# Editing a minibinder against an Acinetobacter DUF1828 protein

The target was a DUF1828 domain-containing protein from Acinetobacter.

Target sequence: MKTFDLVIHTPKNLQEGGDEASGKLTAIQTLIKFDNINWRQLLVRQLQFDGDNASFTVTDLETEQTLKLSLNAFSRSADLEFRIESDIVVITPQKDVFGLITRKIKDYIDFKNIDFGTARQYLLYFLNGESDVLAQCYKQTKVKTSLSH

Starting binder sequence: KYQFYLELLEEFKAEGFKFSEKFAYRFISQAKEFLGKRDARKLLQEILEYAKENGDKELAEIAERFLR

Predicted starting complex, target first:
Amino acid sequence: MKTFDLVIHTPKNLQEGGDEASGKLTAIQTLIKFDNINWRQLLVRQLQFDGDNASFTVTDLETEQTLKLSLNAFSRSADLEFRIESDIVVITPQKDVFGLITRKIKDYIDFKNIDFGTARQYLLYFLNGESDVLAQCYKQTKVKTSLSH
Amino acid sequence: KYQFYLELLEEFKAEGFKFSEKFAYRFISQAKEFLGKRDARKLLQEILEYAKENGDKELAEIAERFLR
């Protein structure tokens, strides 16, 4: 059974402390914690305490991989927006012009502008041990970014 | 879009925070950009009323500037 360590960071003044730590949660318990967060309240606090972002950091105790969901202070969509970072490695083969040499380029997952529903789905992939699905999603964003130049 | 900013305002009221000047300017400017003129004025009137009820002169002045 997969278990997780969880840290929830709440923007606060120095006196009230910012972190709530929970250990050895199941995937379901971790998801319940995420679903019980009043993200709009955290956004208000984050905007009040400039420079300090709310975050939800999960560590898989078996793989020791970590996924961090951070709430962006400003959104162009007038809705909740997240950044999702992880130490999950994404390796992209890159060939030279003639396909003679293949090089492996190491990158780490970093989704910068994710809506709430997608953020929750990505968290669920991580909690179910589906890091390969997350890696594939990230590779697709890299293809689209390359085409813009 | 209006509902999102109204929900944020309700959370602000529930927290009982005084807006920092930077936060107030940025929040109001962002809401004005995305809501259109009529809804932004409606939200600004709610912010102004809240500021007056709580003696927050700084927020009231910022809201009044945006209402002009």

All structures and effects on binding here are computed best guesses, and none was measured.

## 1. E15D and E33Q

This variant's affinity was estimated to be close to that of the starting design, which stayed the incumbent. In binder helix 1, the shorter D15 kept the hydrogen bond to target Q41 and the salt bridge to target R45, but stopped packing against them. In helix 2, Q33 picked up contact with target F74, so gains and losses may have cancelled.

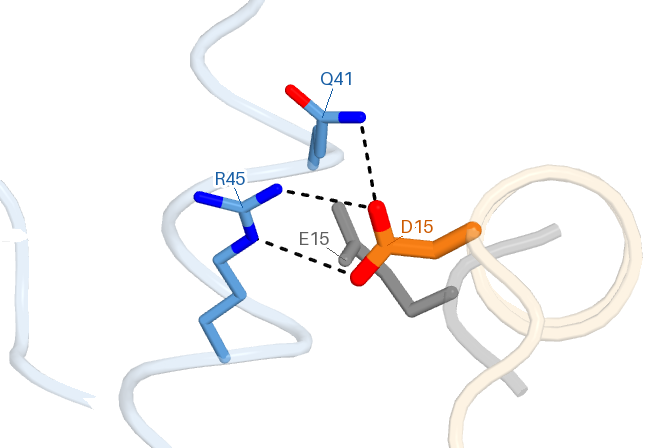
E15D beside target Q41 and R45, with the old side chain gray, the new one orange and target residues blue. Only one of the repeated predictions is pictured each time, with dashes for its possible hydrogen bonds; the description keeps to bonds found in a majority of the models.

## 2. E11R and E33A

What these edits did, basically, was reduce predicted binding, and the variant could not be placed reliably. Binder E11 had hydrogen-bonded to target N38 and packed against target R40 and Q41, while E33 had no steady contact. An arginine facing target R40 may have been repelled, though that edit was not tested alone.

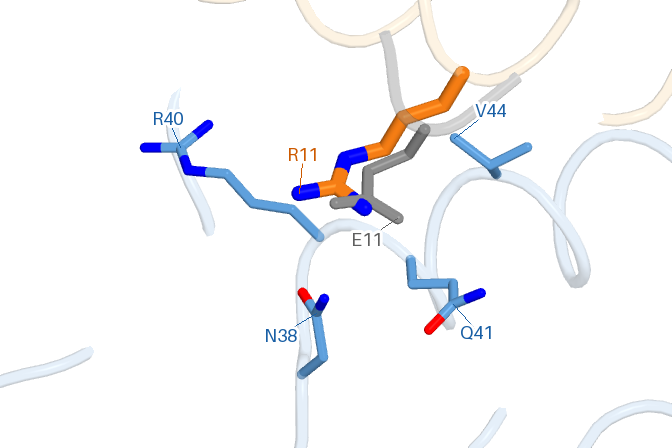
E11R with target N38, R40, Q41 and V44.

## 3. E15M and Q30N

By the prediction, these edits left the binder holding the target more tightly. M15 gave up glutamate's hydrogen bond and salt bridge, but still lay against target Q41 and R45 and now reached target V44. Methionine plausibly suited that valine and the carbon stems of its polar neighbors. N30 kept the contact with target F74, and binder F23 also met target V44. Both edits were carried forward, with the credit shared.

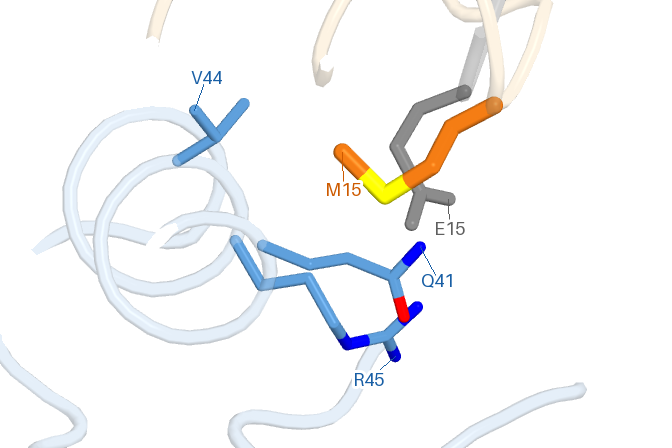
E15M with target Q41, V44 and R45.

## 4. K1Y and F34W

Affinity was estimated to be lower than the incumbent's, with no dependable binding geometry. The binder's N-terminal K1 had rested on target A78, and F34 on target S75 and R76. That target loop may not have accommodated the added ring bulk.

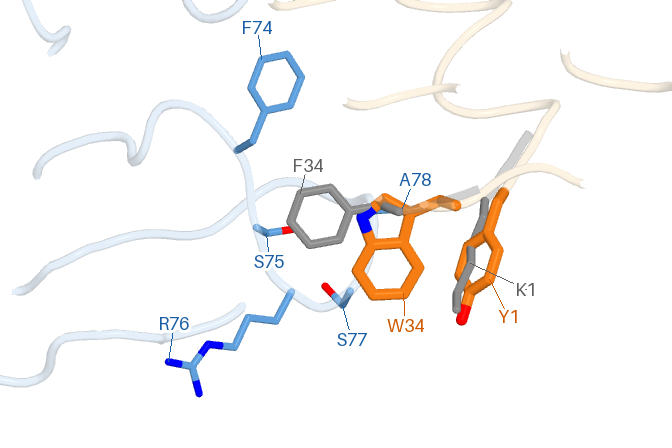
F34W and K1Y with target F74, S75, R76, S77 and A78.

## 5. Y5E and E11P

This pair cut predicted binding sharply and left the binder's placement uncertain. Y5 had covered target A78, and E11 had engaged target N38, R40 and Q41. Proline lacks both glutamate's carboxylate and the backbone NH that a helix uses for hydrogen bonding, so it may have disturbed helix 1 while Y5E removed a packing surface.

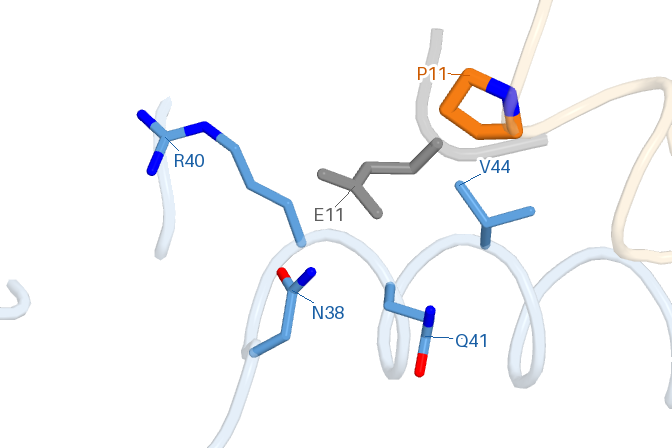
E11P, overlaid on the incumbent's pose, with target N38, R40, Q41 and V44.

## 6. K1W and E7R

These edits were predicted to leave the binder holding on far less tightly, and no trustworthy complex emerged. E7 had formed a salt bridge with target R40, so arginine presumably turned attraction into repulsion. Tryptophan in place of K1, beside target A78, could also have contributed.

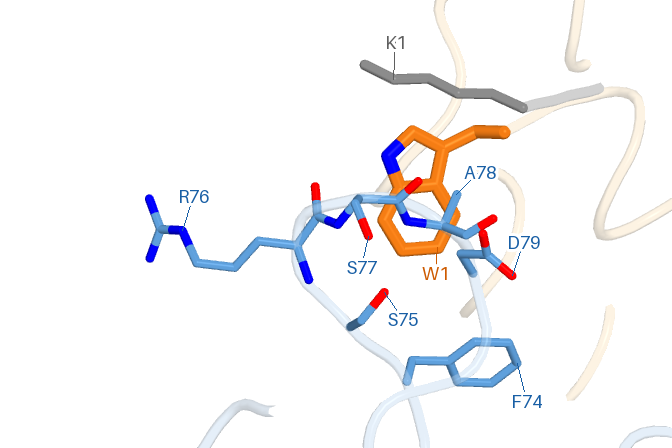
K1W, overlaid on the incumbent's pose, with target residues F74 through D79.

## 7. F4I and L8F

The variant's affinity was estimated to be far below the incumbent's, and its binding mode was unresolved. F4 had nestled against target A78, D79 and L80, and L8 against target R40, L43 and V44. Both replacements were still hydrophobic, which suggests that shape mattered here: isoleucine branches close to the backbone, and phenylalanine needs more room than leucine.

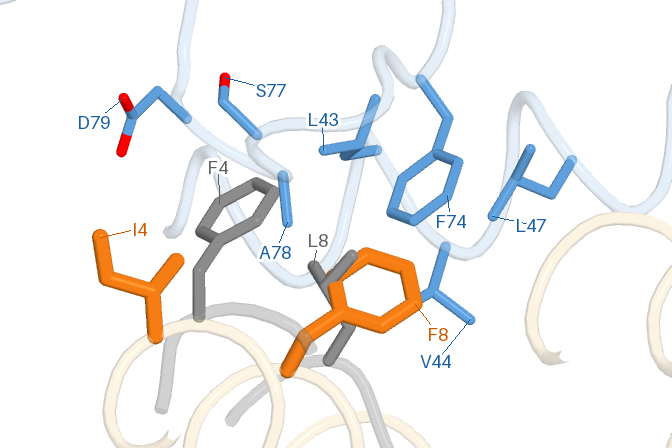
L8F and F4I with target L43, V44, L47, F74, A78 and D79.

## 8. F17E and F34V

What this pair did was boost predicted binding, and both edits joined the incumbent. In the binder loop, E17 lost phenylalanine's packing against target R45, Q48 and F49 and sat near the like-charged target E16, which hardly explains a gain. V34 kept target R76 but lost target S75. The benefit may have been indirect, since binder S20 gained hydrogen bonding to target Q48 and binder E33 formed a salt bridge with target R76.

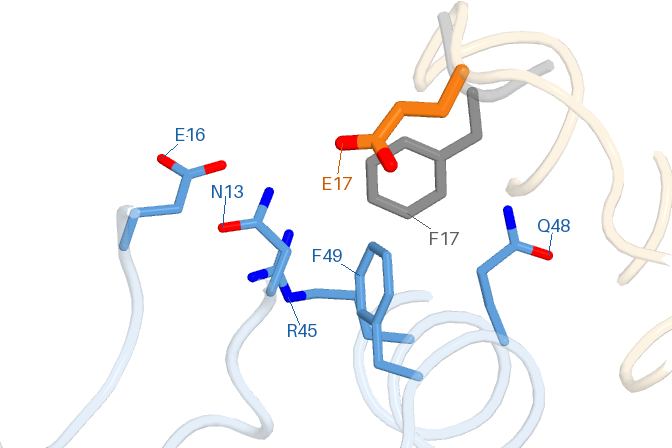
F17E with target N13, E16, R45, Q48 and F49.

## 9. K1V and F4R

As modelled, these edits left the binder attached much less tightly, with no clear docking position. Both K1 and F4 had leaned on the target loop around A78. Arginine at position 4 put a charge where a ring had packed, close to target R40, which seems the likelier problem, though valine's effect was not separated out.

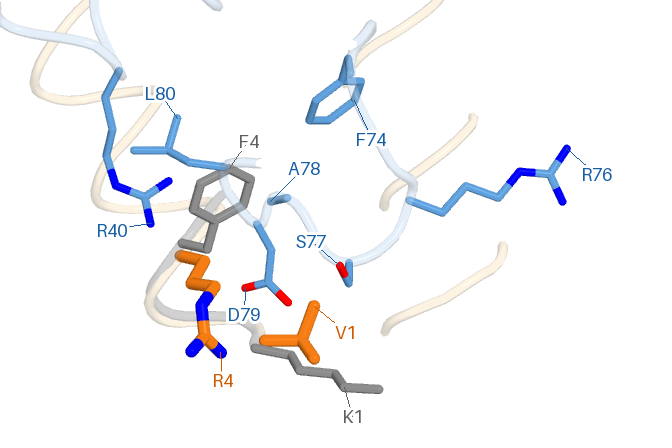
F4R and K1V with target R40, F74 and R76 through L80.

## 10. F4Y and N30Q

Estimated affinity was close to the incumbent's, so neither edit was kept. Y4 held on to target A78 and D79 but lost target L80. Q30 stayed against target F74 and added a hydrogen bond to the backbone of target A73. Binder E33 and V34 gained contact with target F74 while binder Y5 and L8 lost it, perhaps making for an even trade.

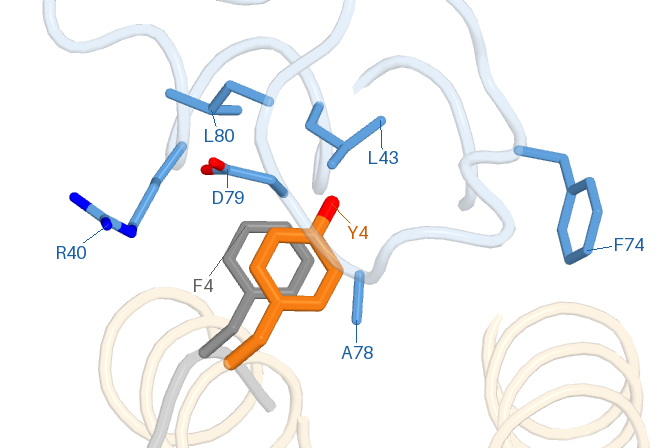
F4Y with target R40, L43, F74, A78, D79 and L80.

## 11. E11P and F27I

In short, these edits greatly reduced computed binding, and the complex could not be modelled with confidence. Proline again removed the side chain that hydrogen-bonded to target N38, and may have distorted helix 1. In helix 2, isoleucine replaced a ring that had touched target F74, so either edit could have mattered.

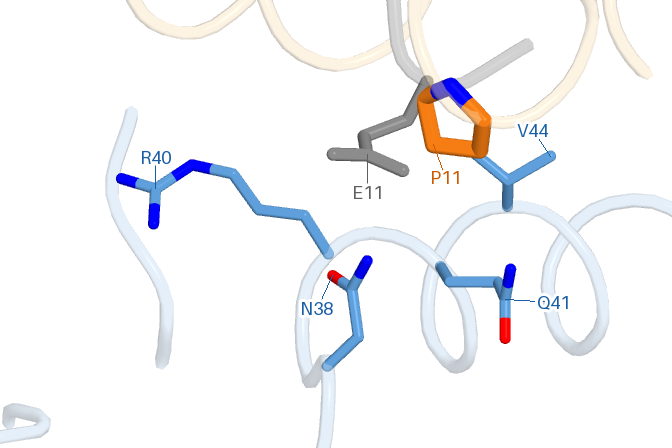
E11P with target N38, R40, Q41 and V44.

## 12. Y5D and F27L

The binder was expected to grip far less tightly after these edits, and its orientation was in doubt. In the incumbent, Y5 packed against target F74 and A78, and F27 also met target F74. A short, charged aspartate seems a poor match for that nonpolar patch, while leucine's share of the loss was unclear.

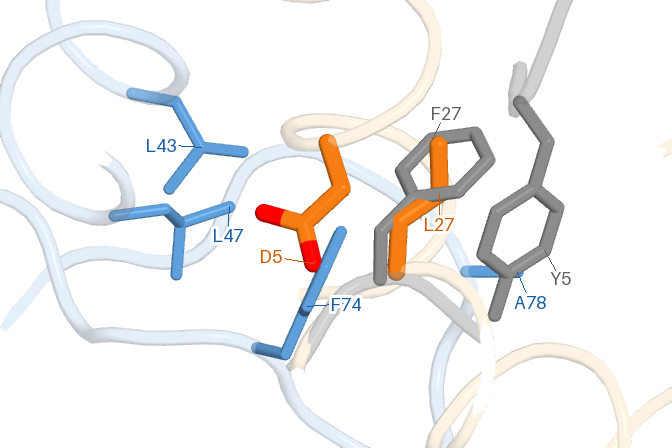
Y5D and F27L, overlaid on the incumbent's pose, with target L43, L47, F74 and A78.

## 13. Y5W and E33T

This variant's affinity was estimated to be much lower than the incumbent's, without a reliable bound structure. Tryptophan kept position 5 aromatic but may have been too large for tyrosine's place by target F74 and A78. Threonine, being neutral, could not replace the salt bridge from E33 to target R76.

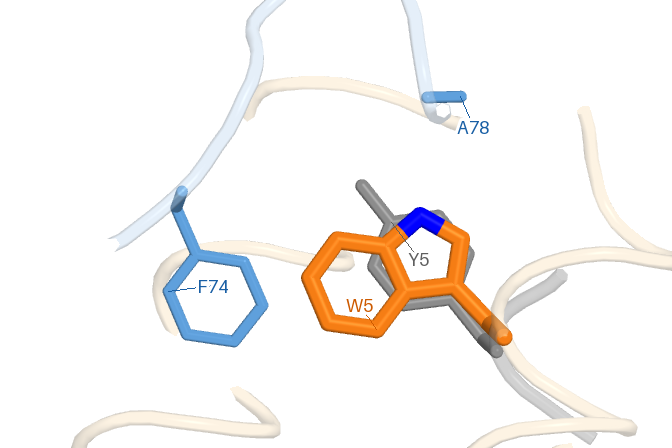
Y5W with target F74 and A78.

## 14. K1E and L8K

What these edits did was weaken predicted binding severely, leaving the interface undefined. L8 had sat among target R40, L43, V44 and F74. Lysine there would probably bury a positive charge next to an arginine. The charge reversal at K1, by target A78, may have added to the loss.

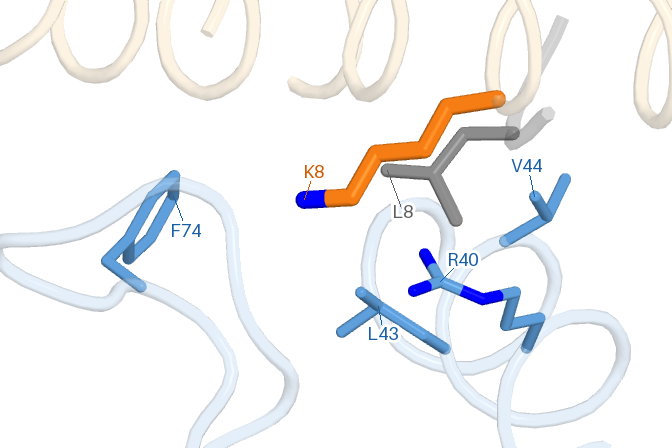
L8K with target R40, L43, V44 and F74.

## 15. Y5I and F27N

By the prediction, this pair left the binder far more loosely bound, with no settled position. It removed the rings at Y5 and F27 that had packed against target F74. Isoleucine may have lacked tyrosine's reach and flat face, and the polar asparagine may have upset the binder's own packing.

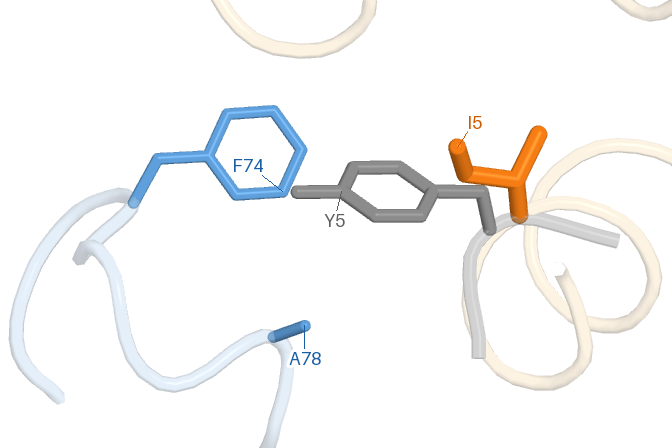
Y5I, overlaid on the incumbent's pose, with target F74 and A78.

## 16. F4Y and F12H

Affinity was estimated to be far higher than the incumbent's, and both edits were kept. Y4 retained target A78, D79 and L80 and added target S75. In the same helix, H12 preserved the packing against target V44 and gained a hydrogen bond to target Q48, which a phenylalanine ring cannot supply. Binder R26 also hydrogen-bonded to the backbone of target Q46, although Y5 and L8 lost some packing.

F4Y had made little difference alongside N30Q, which points toward H12 or the combination, but neither edit was tested alone.

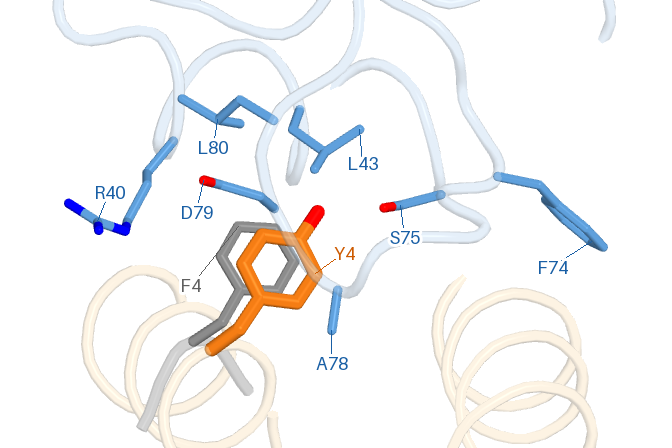
F4Y with target R40, L43, F74, S75, A78, D79 and L80.

## 17. E58R and R65E

Basically, these charge reversals reduced predicted binding. Both were in binder helix 4, and neither position made steady contact with the target before or after. Binder Y4 lost its contact with target S75, but the contacts do not explain how such distant edits acted.

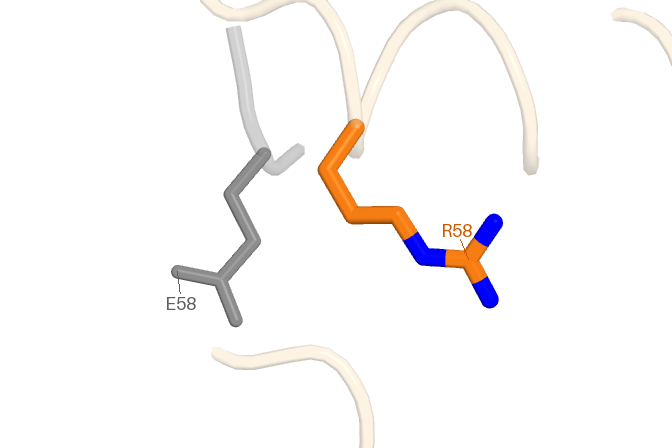
E58R, with no target residue near enough to draw.

## 18. E7D and F27L

These edits were predicted to leave the binder bound more tightly, and both were kept. The shorter D7 preserved the packing and salt bridge with target R40. By now F27 had no steady target contact, and neither did L27. Binder L8 regained target V44 and binder S20 packed against target Q48, while R26 lost its hydrogen bond to target Q46. A small shift in seating may explain the gain, which cannot be assigned to either edit.

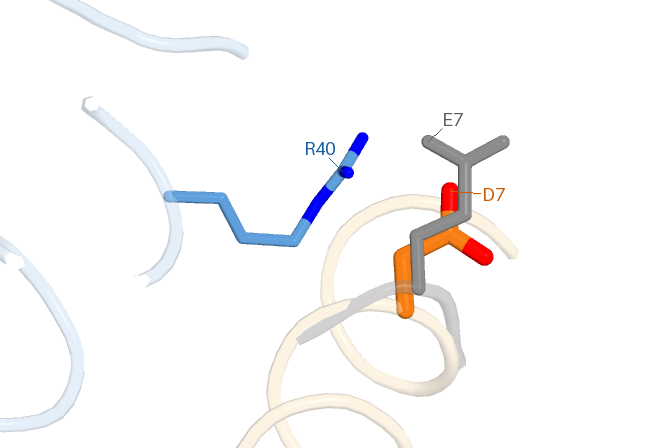
E7D with target R40.

## The final design and what the target wants

Variant 18 was the best overall, with predicted binding far better than the starting design's. It carried F4Y, E7D, F12H, E15M, F17E, F27L, Q30N and F34V.

Final binder sequence: KYQYYLDLLEEHKAMGEKFSEKFAYRLISNAKEVLGKRDARKLLQEILEYAKENGDKELAEIAERFLR

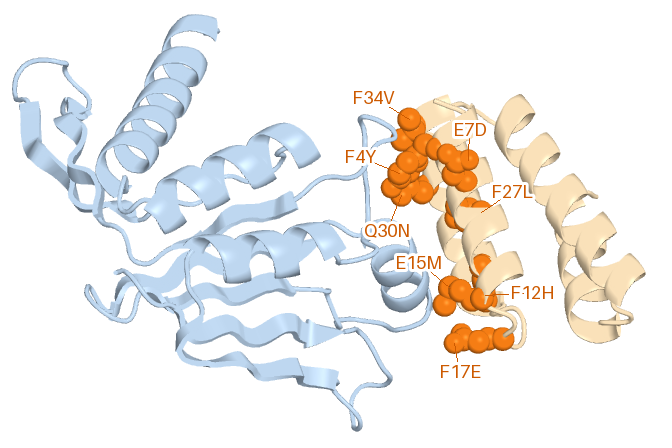
The final complex, with the target pale blue, the binder pale orange and the side chains changed from the start as orange spheres.

The predictions favored a closely fitted face on binder helix 1: an aromatic ring at 4 and tyrosine at 5 against the target loop around A78, leucine at 8 against target L43 and V44, and histidine at 12 and methionine at 15 over target V44. They also favored acids at 7 and 11, beside target R40 and N38. The hydrogen bond from H12 to target Q48 was absent from the final model, so it may not be essential.

Beyond that helix, the favored design paired charges: binder E17 with target R45, binder K22 and R26 with target D50, and binder E33 with target R76. Binder F23 covered target V44 and L47, while the modestly sized N30 and V34 sufficed against target F74 and R76.

The predictions disfavored variants with positive charge at binder positions 4, 7, 8 or 11, all near target R40, as well as those with proline at 11, a ring at 8, or any tested replacement of K1 or Y5. Because the edits all came in pairs, these preferences for single positions remain inferences.